Shaping a minibinder to fit an acyltransferase

The surface this binder covers, on an acyltransferase from Gammaproteobacteria, has three parts: a helix carrying positive charges and serines, a hydrophobic patch formed by a leucine and a tryptophan, and a region where nonpolar side chains mix with asparagines and accessible backbone. The binder has 63 residues and meets this surface with three strands, a loop and its first helix. All structures and effects on binding here are computed estimates that no experiment has tested.

Target sequence: MLLFFLNMIFSILTGNVNKFFIRHYTSVIRNHEGLSGSIDNKVFIRSLFSSPGLYINASNGIKVGKNLLIGPNVSIISSSHDISKGYPAKANVGSIIIGNDCWLGDGVKILPEVIIGDNTVVAAGSIVNKSFPKGGCILAGVPAKIVKYMDNK

Starting binder sequence: MEEEVEKFFDKVEKKYEGKIFLAAYMKFFKIVVLMLEDGTHKPLDANKKSFDEIYEIIEEFFQ

The predicted pose of the binder on its target:
Amino acid sequence: MLLFFLNMIFSILTGNVNKFFIRHYTSVIRNHEGLSGSIDNKVFIRSLFSSPGLYINASNGIKVGKNLLIGPNVSIISSSHDISKGYPAKANVGSIIIGNDCWLGDGVKILPEVIIGDNTVVAAGSIVNKSFPKGGCILAGVPAKIVKYMDNK
Amino acid sequence: MEEEVEKFFDKVEKKYEGKIFLAAYMKFFKIVVLMLEDGTHKPLDANKKSFDEIYEIIEEFFQ
Repeated sequence: MLLFFLNMIFSILTGNVNKFFIRHYTSVIRNHEGLSGSIDNKVFIRSLFSSPGLYINASNGIKVGKNLLIGPNVSIISSSHDISKGYPAKANVGSIIIGNDCWLGDGVKILPEVIIGDNTVVAAGSIVNKSFPKGGCILAGVPAKIVKYMDNK
Repeated sequence: MEEEVEKFFDKVEKKYEGKIFLAAYMKFFKIVVLMLEDGTHKPLDANKKSFDEIYEIIEEFFQ
């Protein structure tokens, strides 16, 4: 009950009201209209409701698959700056795509234009700065790399 | 048997309302992830375990 009130009140006060989800009151979602895909999915909605400290910037689009688990303090950053045009010039970058049945651990950072395939676990604290579109793996590290491919039997 | 999995985890979520926000089954990895009230995620090994065994592990965790 208390968490619902806090999430609702802060969403109203910050203008972050949308049709599908109520984010955790400590989280920041910028340009939420850039979120697409399975944004009405139960797992995604509950991740946004309960996971504190998120930073989600959907300025250049973030498409999510079904059953995306998002841990606390995760950043998904679909925005960049074009340094060649002076600060704070905004860069035009491609979207972030995260597949079905993924789990982003505590403190994970997903950088612009990253594509993550289905059935991917990103270990806590990892920074994903390149795409892993095949999926079926565990990513870990700064920068993240495949530490294990899973046998889907 | 996605319907059976969903019914099992709906039961878990209802019993532990206020302690678990979500119990999610990651079939590909054979793990159950509990999304706890404090925002943390607790993974449980579900490999070669029945739903009854997973339920017992959850009960022990909350003792």

Each mutant is built from the best design so far and compared with it. Substitutions are always in the binder.

1. Q: What does L22V+F28L+M35K do? In the binder, first-strand L22 touches target V43 and R46, loop residue F28 meets target N119, G136, M150 and N152, and second-strand M35 lies against target S47 and S50. A: The combination is predicted to be beneficial and is carried forward. K35 stays against S50 and hydrogen-bonds to target S51, while L28 keeps N119 and M150. V22 has no stable contact, and binder D10 and E13 lose their salt bridges to target K42. Lysine may suit the serine-rich surroundings, but its contribution is not isolated.

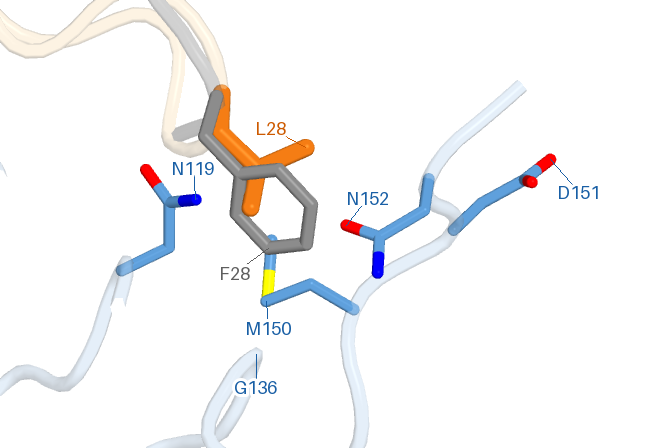
F28L near target N119, M150 and N152, with the old side chain gray, the new one orange and target residues blue. In every panel, a dashed line is a polar contact in that particular model; the discussion ignores those that don't recur across predictions.

2. Q: How does L28D fare, replacing the leucine that rests against target N119 and M150? A: It underperforms badly in silico, so leucine stays. The binder can no longer be placed reliably on the target. A likely cause is the cost of stripping water from a charged side chain beside the nonpolar M150.

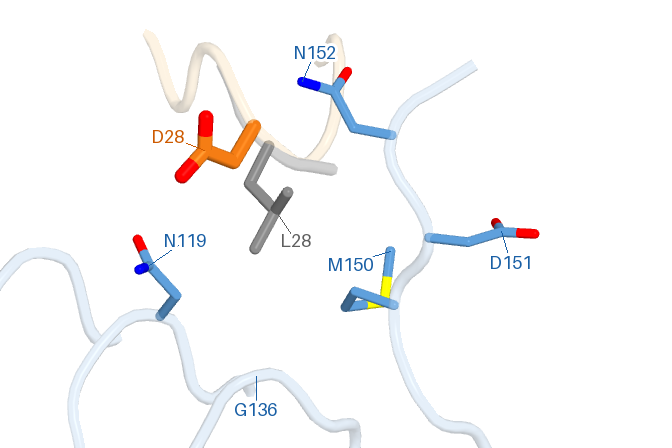
L28D beside target N119, G136 and M150.

3. Q: What follows from F21M, where the first-strand phenylalanine leans on target R46? A: The modelled interaction gets stronger, and M21 is kept. It contacts target F49 and S50 and makes a backbone hydrogen bond to R46. Binder E13 regains its salt bridge to target K42, and binder V22 now touches target K42 and V43, though some packing is lost elsewhere. Flexible methionine may let this strand settle more comfortably against the target helix.

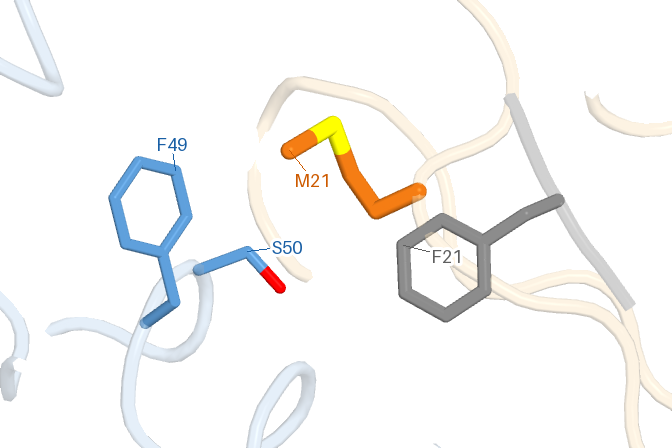
F21M near target F49 and S50, with the old binder laid onto the new pose.

4. Q: What about F29Y+K35Q? Binder F29, in the loop, touches target N119, V121, C137, I138 and M150. Binder K35 now lies along target S47, S50, S51 and L69, hydrogen-bonding to S51 and the I70 backbone. A: The pair is expected to hurt and is dropped. Y29 adds hydrogen bonds to the N119 and C137 backbones, but Q35 retains only the bond to S51. Losing the lysine's other contacts plausibly outweighs the gain, although either substitution could be responsible.

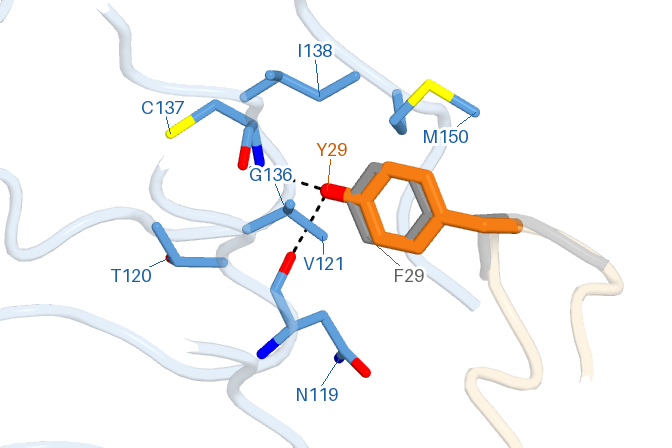
F29Y among target N119, V121, C137, I138 and M150.

5. Q: How does K35H+T40W+H41I compare? Besides the lysine at the target serines, it changes two third-strand residues: T40, which grazes target P72, and H41, which touches target L69 and W103 and hydrogen-bonds to the latter. A: The predicted effect is strongly negative. H35 preserves much of the lysine's network, and W40 finds no lasting partner. I41 contacts target L69, G71 and W103, but its side chain cannot hydrogen-bond, which may account for part of the loss.

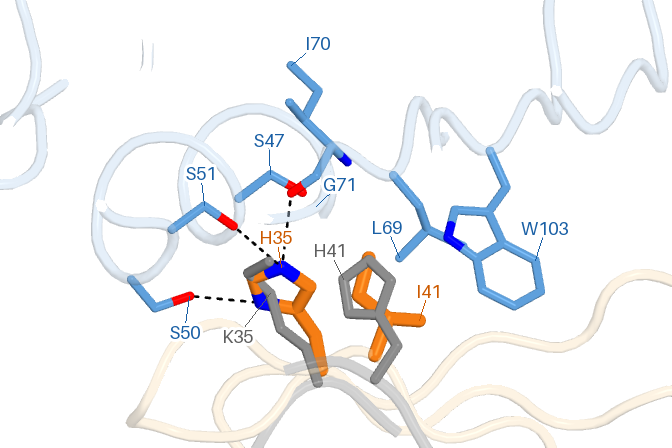
K35H and H41I with target S50, S51, L69, I70 and W103.

6. Q: What happens with F29H+I57M? Binder F29 sits among target N119, V121, C137, I138 and M150, while I57, in the second helix, has no regular target contact. A: This mutant outperforms the best design so far in silico, and both substitutions stay. H29 hydrogen-bonds to the N119 backbone while still touching V121, C137 and M150. Binder A24 gains contact with target L69, and binder I31 with target W103. A compact polar ring seems suited to this mixed surface, though M57, still without a target partner, could contribute through the fold.

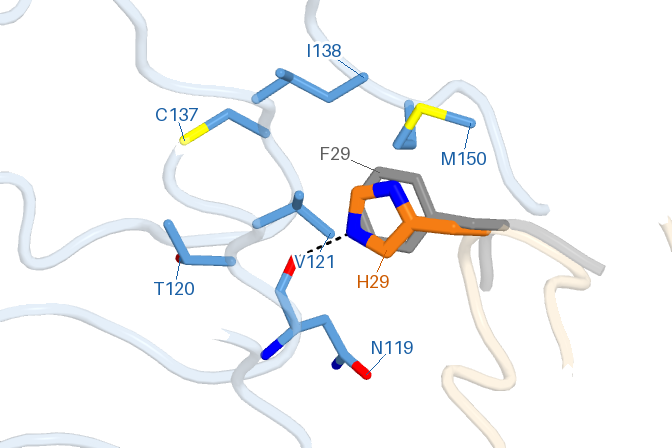
F29H with target N119, V121, C137 and M150.

7. Q: What is the effect of D10G+K27R+K35R? First-helix D10 forms a salt bridge with target K42, loop residue K27 brushes target D101 and N119, and K35 bonds to target S51 and the I70 backbone. A: The modelled interaction gets much weaker. Neither G10 nor R27 holds a contact. R35 keeps both hydrogen bonds and adds one to the target S50 backbone, but leaves target S47 and L69. Glycine removes a charge pair and tends to destabilize helices, making it a plausible but unconfirmed cause.

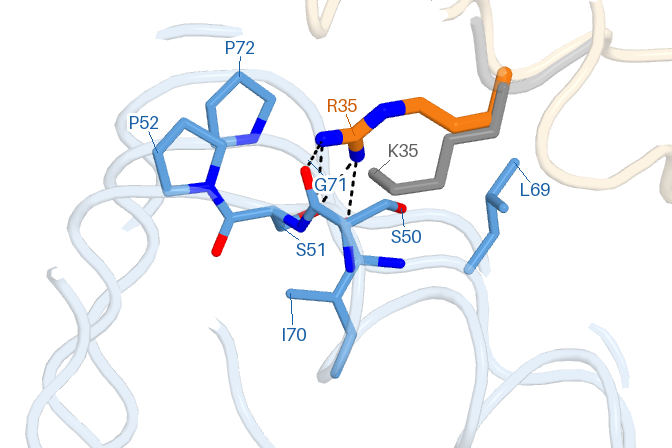
K35R beside target S50, S51, L69 and I70.

8. Q: How does M21D+L28D+H41Q turn out? Binder M21 engages target R46, F49 and S50, binder L28 now meets target N119, G136, M150 and N152, and binder H41 sits against target L69 and W103. A: It is predicted to be highly deleterious. No dependable bound arrangement emerges. L28D had that effect alone in an earlier design, so it may be sufficient here, and little can be inferred about the other two substitutions.

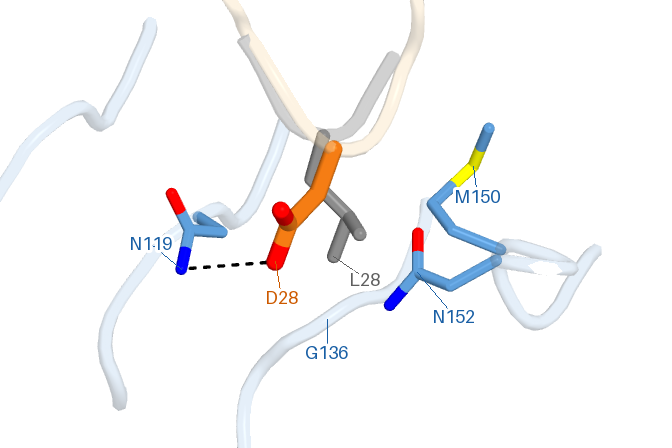
L28D with target N119, G136, M150 and N152.

9. Q: What comes of M26S+L28M+D38S? First-strand M26 lies against target W103, L28 occupies its site by target M150, and loop residue D38 skims target S50 and P52. A: These substitutions are expected to hurt considerably. S26 loses W103, whereas M28 keeps most of the leucine's partners and S38 remains peripheral. Serine is probably too short and polar to cover the tryptophan, though it is not tested alone.

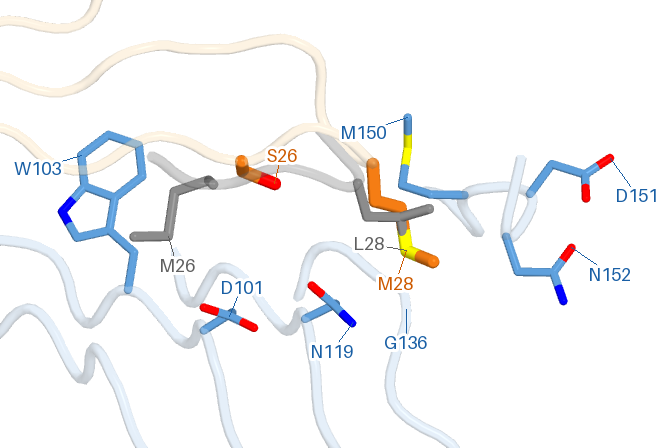
L28M and M26S near target W103, N119, G136 and M150.

10. Q: What does H29M do to a design whose histidine bonds to the target N119 backbone and touches V121, C137 and M150? A: The predicted effect is negative, so H29 remains. Methionine keeps the nonpolar contacts and adds target I138, but gives up the hydrogen bond. Binder L28 also loses target N152, and binder I31 loses target W103. Hydrophobic contact apparently cannot replace histidine's combination of shape and polarity.

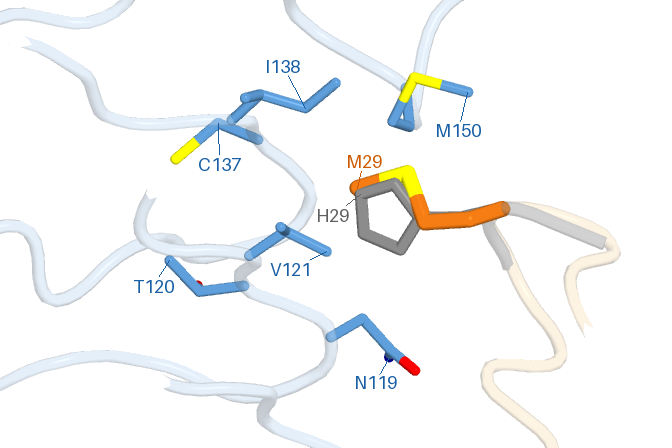
H29M among target N119, V121, C137, I138 and M150.

11. Q: And P43I, at the third-strand proline resting on target W103? A: This mutant underperforms by a wide margin in silico. Its position on the target becomes uncertain, leaving no contacts to interpret. Since isoleucine is also nonpolar, proline's ring shape or its restraint on the backbone is probably what matters.

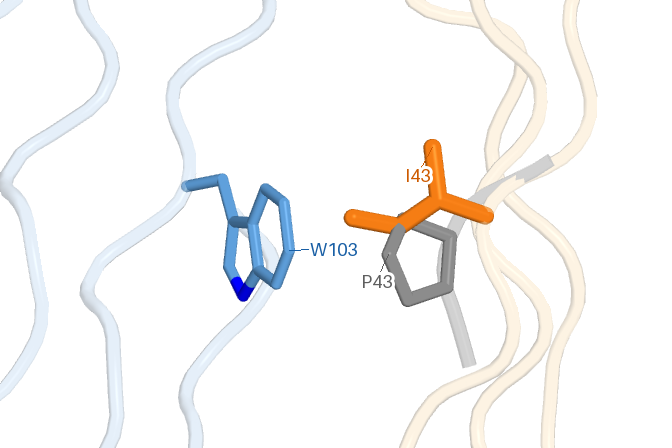
P43I next to target W103.

12. Q: How does E13D+H29Y perform? First-helix E13 forms salt bridges with target K42 and R46, and H29 bonds to the target N119 backbone. A: The pair is predicted to be strongly deleterious. The shorter D13 reaches only K42. Y29 hydrogen-bonds to the backbones of target N119 and C137, while binder A24 loses target L69. The missing R46 bridge is a likely cost, but tyrosine's bulk may also matter, since both mutants containing Y29 fall behind despite its hydrogen bonds.

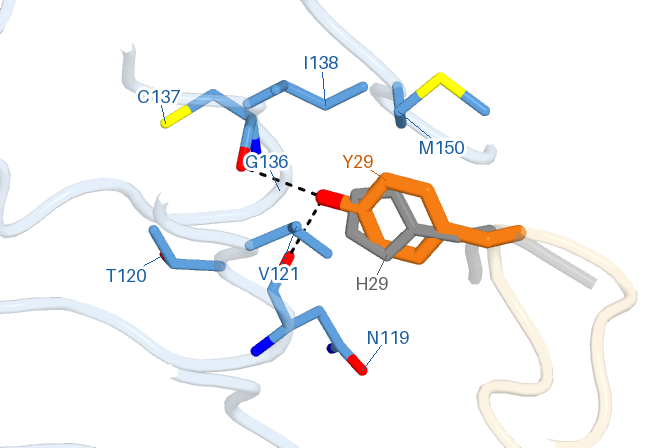
H29Y with target N119, V121, C137, I138 and M150.

13. Q: What results from M21Y+K35Q+H41N? Binder M21 contacts target R46, F49 and S50, binder K35 spans the target serines, L69 and I70, and binder H41 meets target L69 and W103. A: The modelled interaction becomes far weaker. Y21 touches target L3 and S50 but lacks the F49 contact and the backbone bond to R46. Q35 and N41 preserve their predecessors' hydrogen bonds with less packing. An aromatic ring may fit position 21 poorly, as the earlier F21M result suggests, but all three changes could contribute.

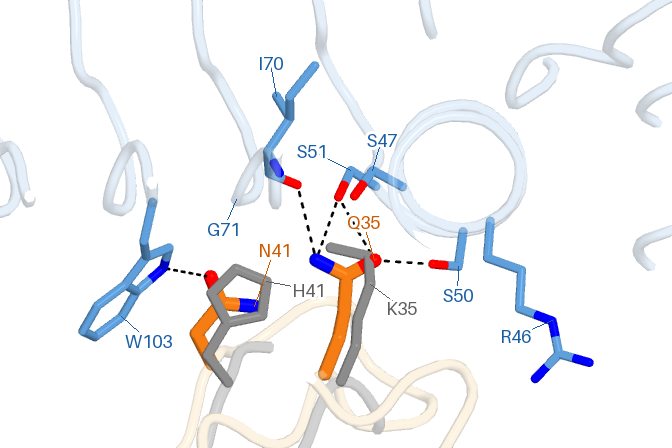
K35Q and H41N near target S50, S51, I70 and W103.

14. Q: What does E13A do, replacing the glutamate paired with target K42 and R46? A: It is expected to hurt severely. The model no longer settles on a trustworthy complex. Alanine favors helices, so the likelier explanation is the loss of a negative charge that can reach both basic residues, consistent with the mutant containing E13D.

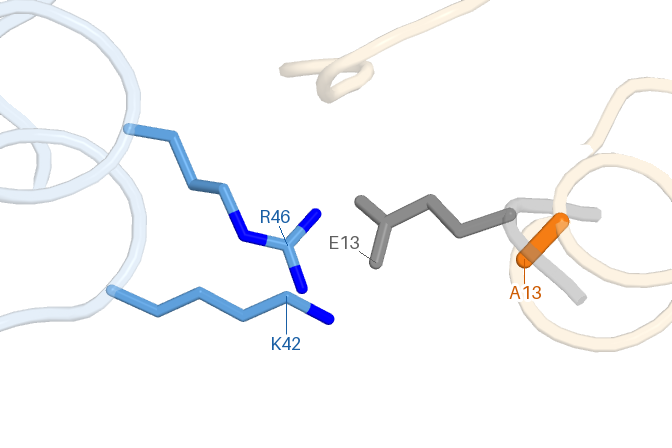
E13A opposite target K42 and R46.

15. Q: How about E13S+K30E+G39P? E13 pairs with target K42 and R46, second-strand K30 has no consistent partner on the target, and third-strand G39 lightly touches target S50, S51, P52 and P72. A: The predicted effect is large and negative. The binder's placement is unreliable. Removing the charge at position 13 could explain this by itself, although a proline in the strand may add strain.

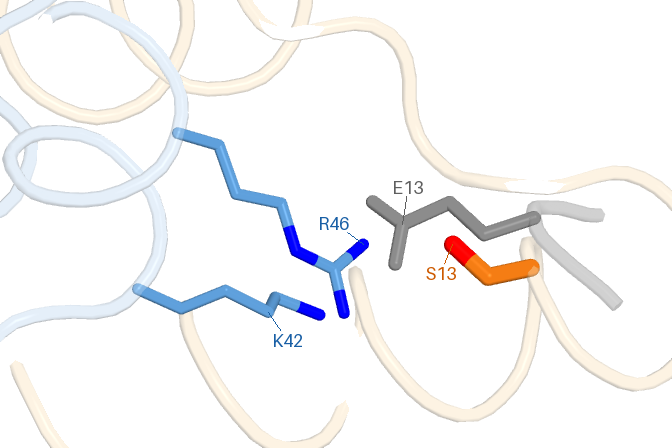
E13S near target K42 and R46, with the mutant laid onto the earlier design's pose.

16. Q: What happens with M26F, where methionine contacts target W103? A: The substitution is predicted to be roughly neutral, and M26 is retained. Phenylalanine keeps W103 and also reaches target L69, D101 and C102. The position seems to accept either large hydrophobic side chain, and the contacts do not explain why the broader coverage brings no clear gain.

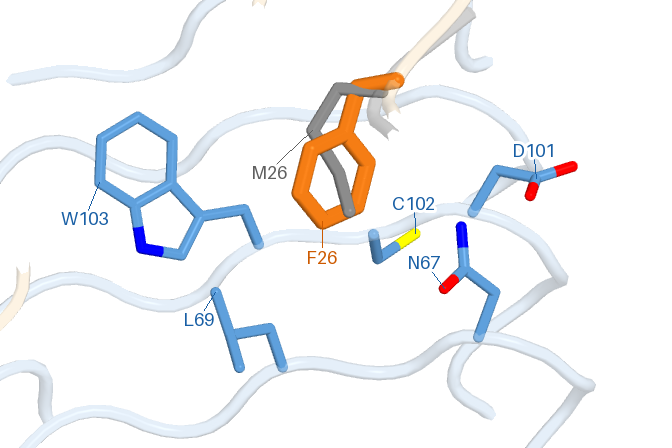
M26F with target L69, D101, C102 and W103.

17. Q: How does M21Q+K35Y fare? Binder M21 lies against target F49 and S50 with a backbone bond to R46, and binder K35 hydrogen-bonds to target S51 and the I70 backbone. A: It greatly underperforms in silico. No credible binding geometry is found. Glutamine may be too polar beside F49, or tyrosine too bulky for the lysine's site, but the two effects cannot be separated.

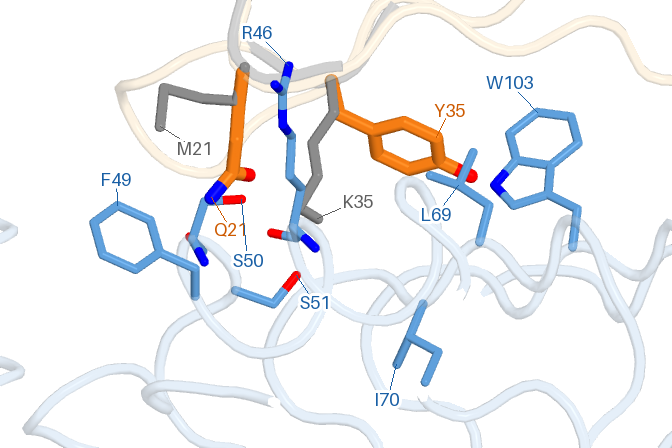
K35Y and M21Q near target R46, F49, S50, S51 and I70, with the mutant laid onto the earlier design's pose.

The best design overall is mutant 6, which carries F21M+L22V+F28L+F29H+M35K+I57M relative to the start. It far outperforms the starting binder in silico, and its interface is predicted with confidence.

Final binder sequence: MEEEVEKFFDKVEKKYEGKIMVAAYMKLHKIVVLKLEDGTHKPLDANKKSFDEIYEMIEEFFQ

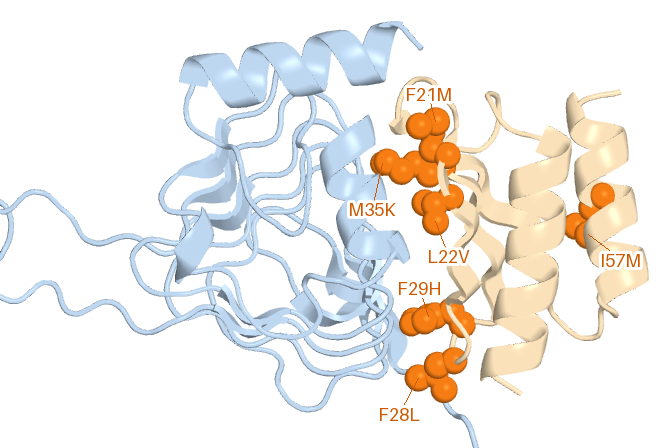
The final complex, with the target pale blue, the binder pale orange and side chains that differ from the start shown as orange spheres.

Along the target helix, the predictions favor acidic partners for K42 and R46. Binder E13 has the clearest support, with D10 supplying another salt bridge. Nearby, flexible methionine is preferred to phenylalanine at binder position 21, against target F49 and S50. Binder K35 combines packing with hydrogen bonds to target S51 and the I70 backbone, though it is only ever changed alongside other residues.

Around target L69 and W103, the favored design presents a mostly nonpolar face made of A24, M26, I31, V33, H41 and P43, with H41 adding a hydrogen bond. The predictions support proline at 43 and either methionine or phenylalanine at 26. In the binder loop facing target N119 and M150, they favor leucine at 28 and histidine at 29, which both packs and bonds to the target backbone.

The clearest things to avoid, according to the models, are removing the charge at binder position 13, placing aspartate at 28 and exchanging P43 for isoleucine. A small polar residue at 26 is also suspect. Extra contacts alone do not ensure a better prediction: this target appears to reward side chains whose length, shape and polarity match the patch they cover.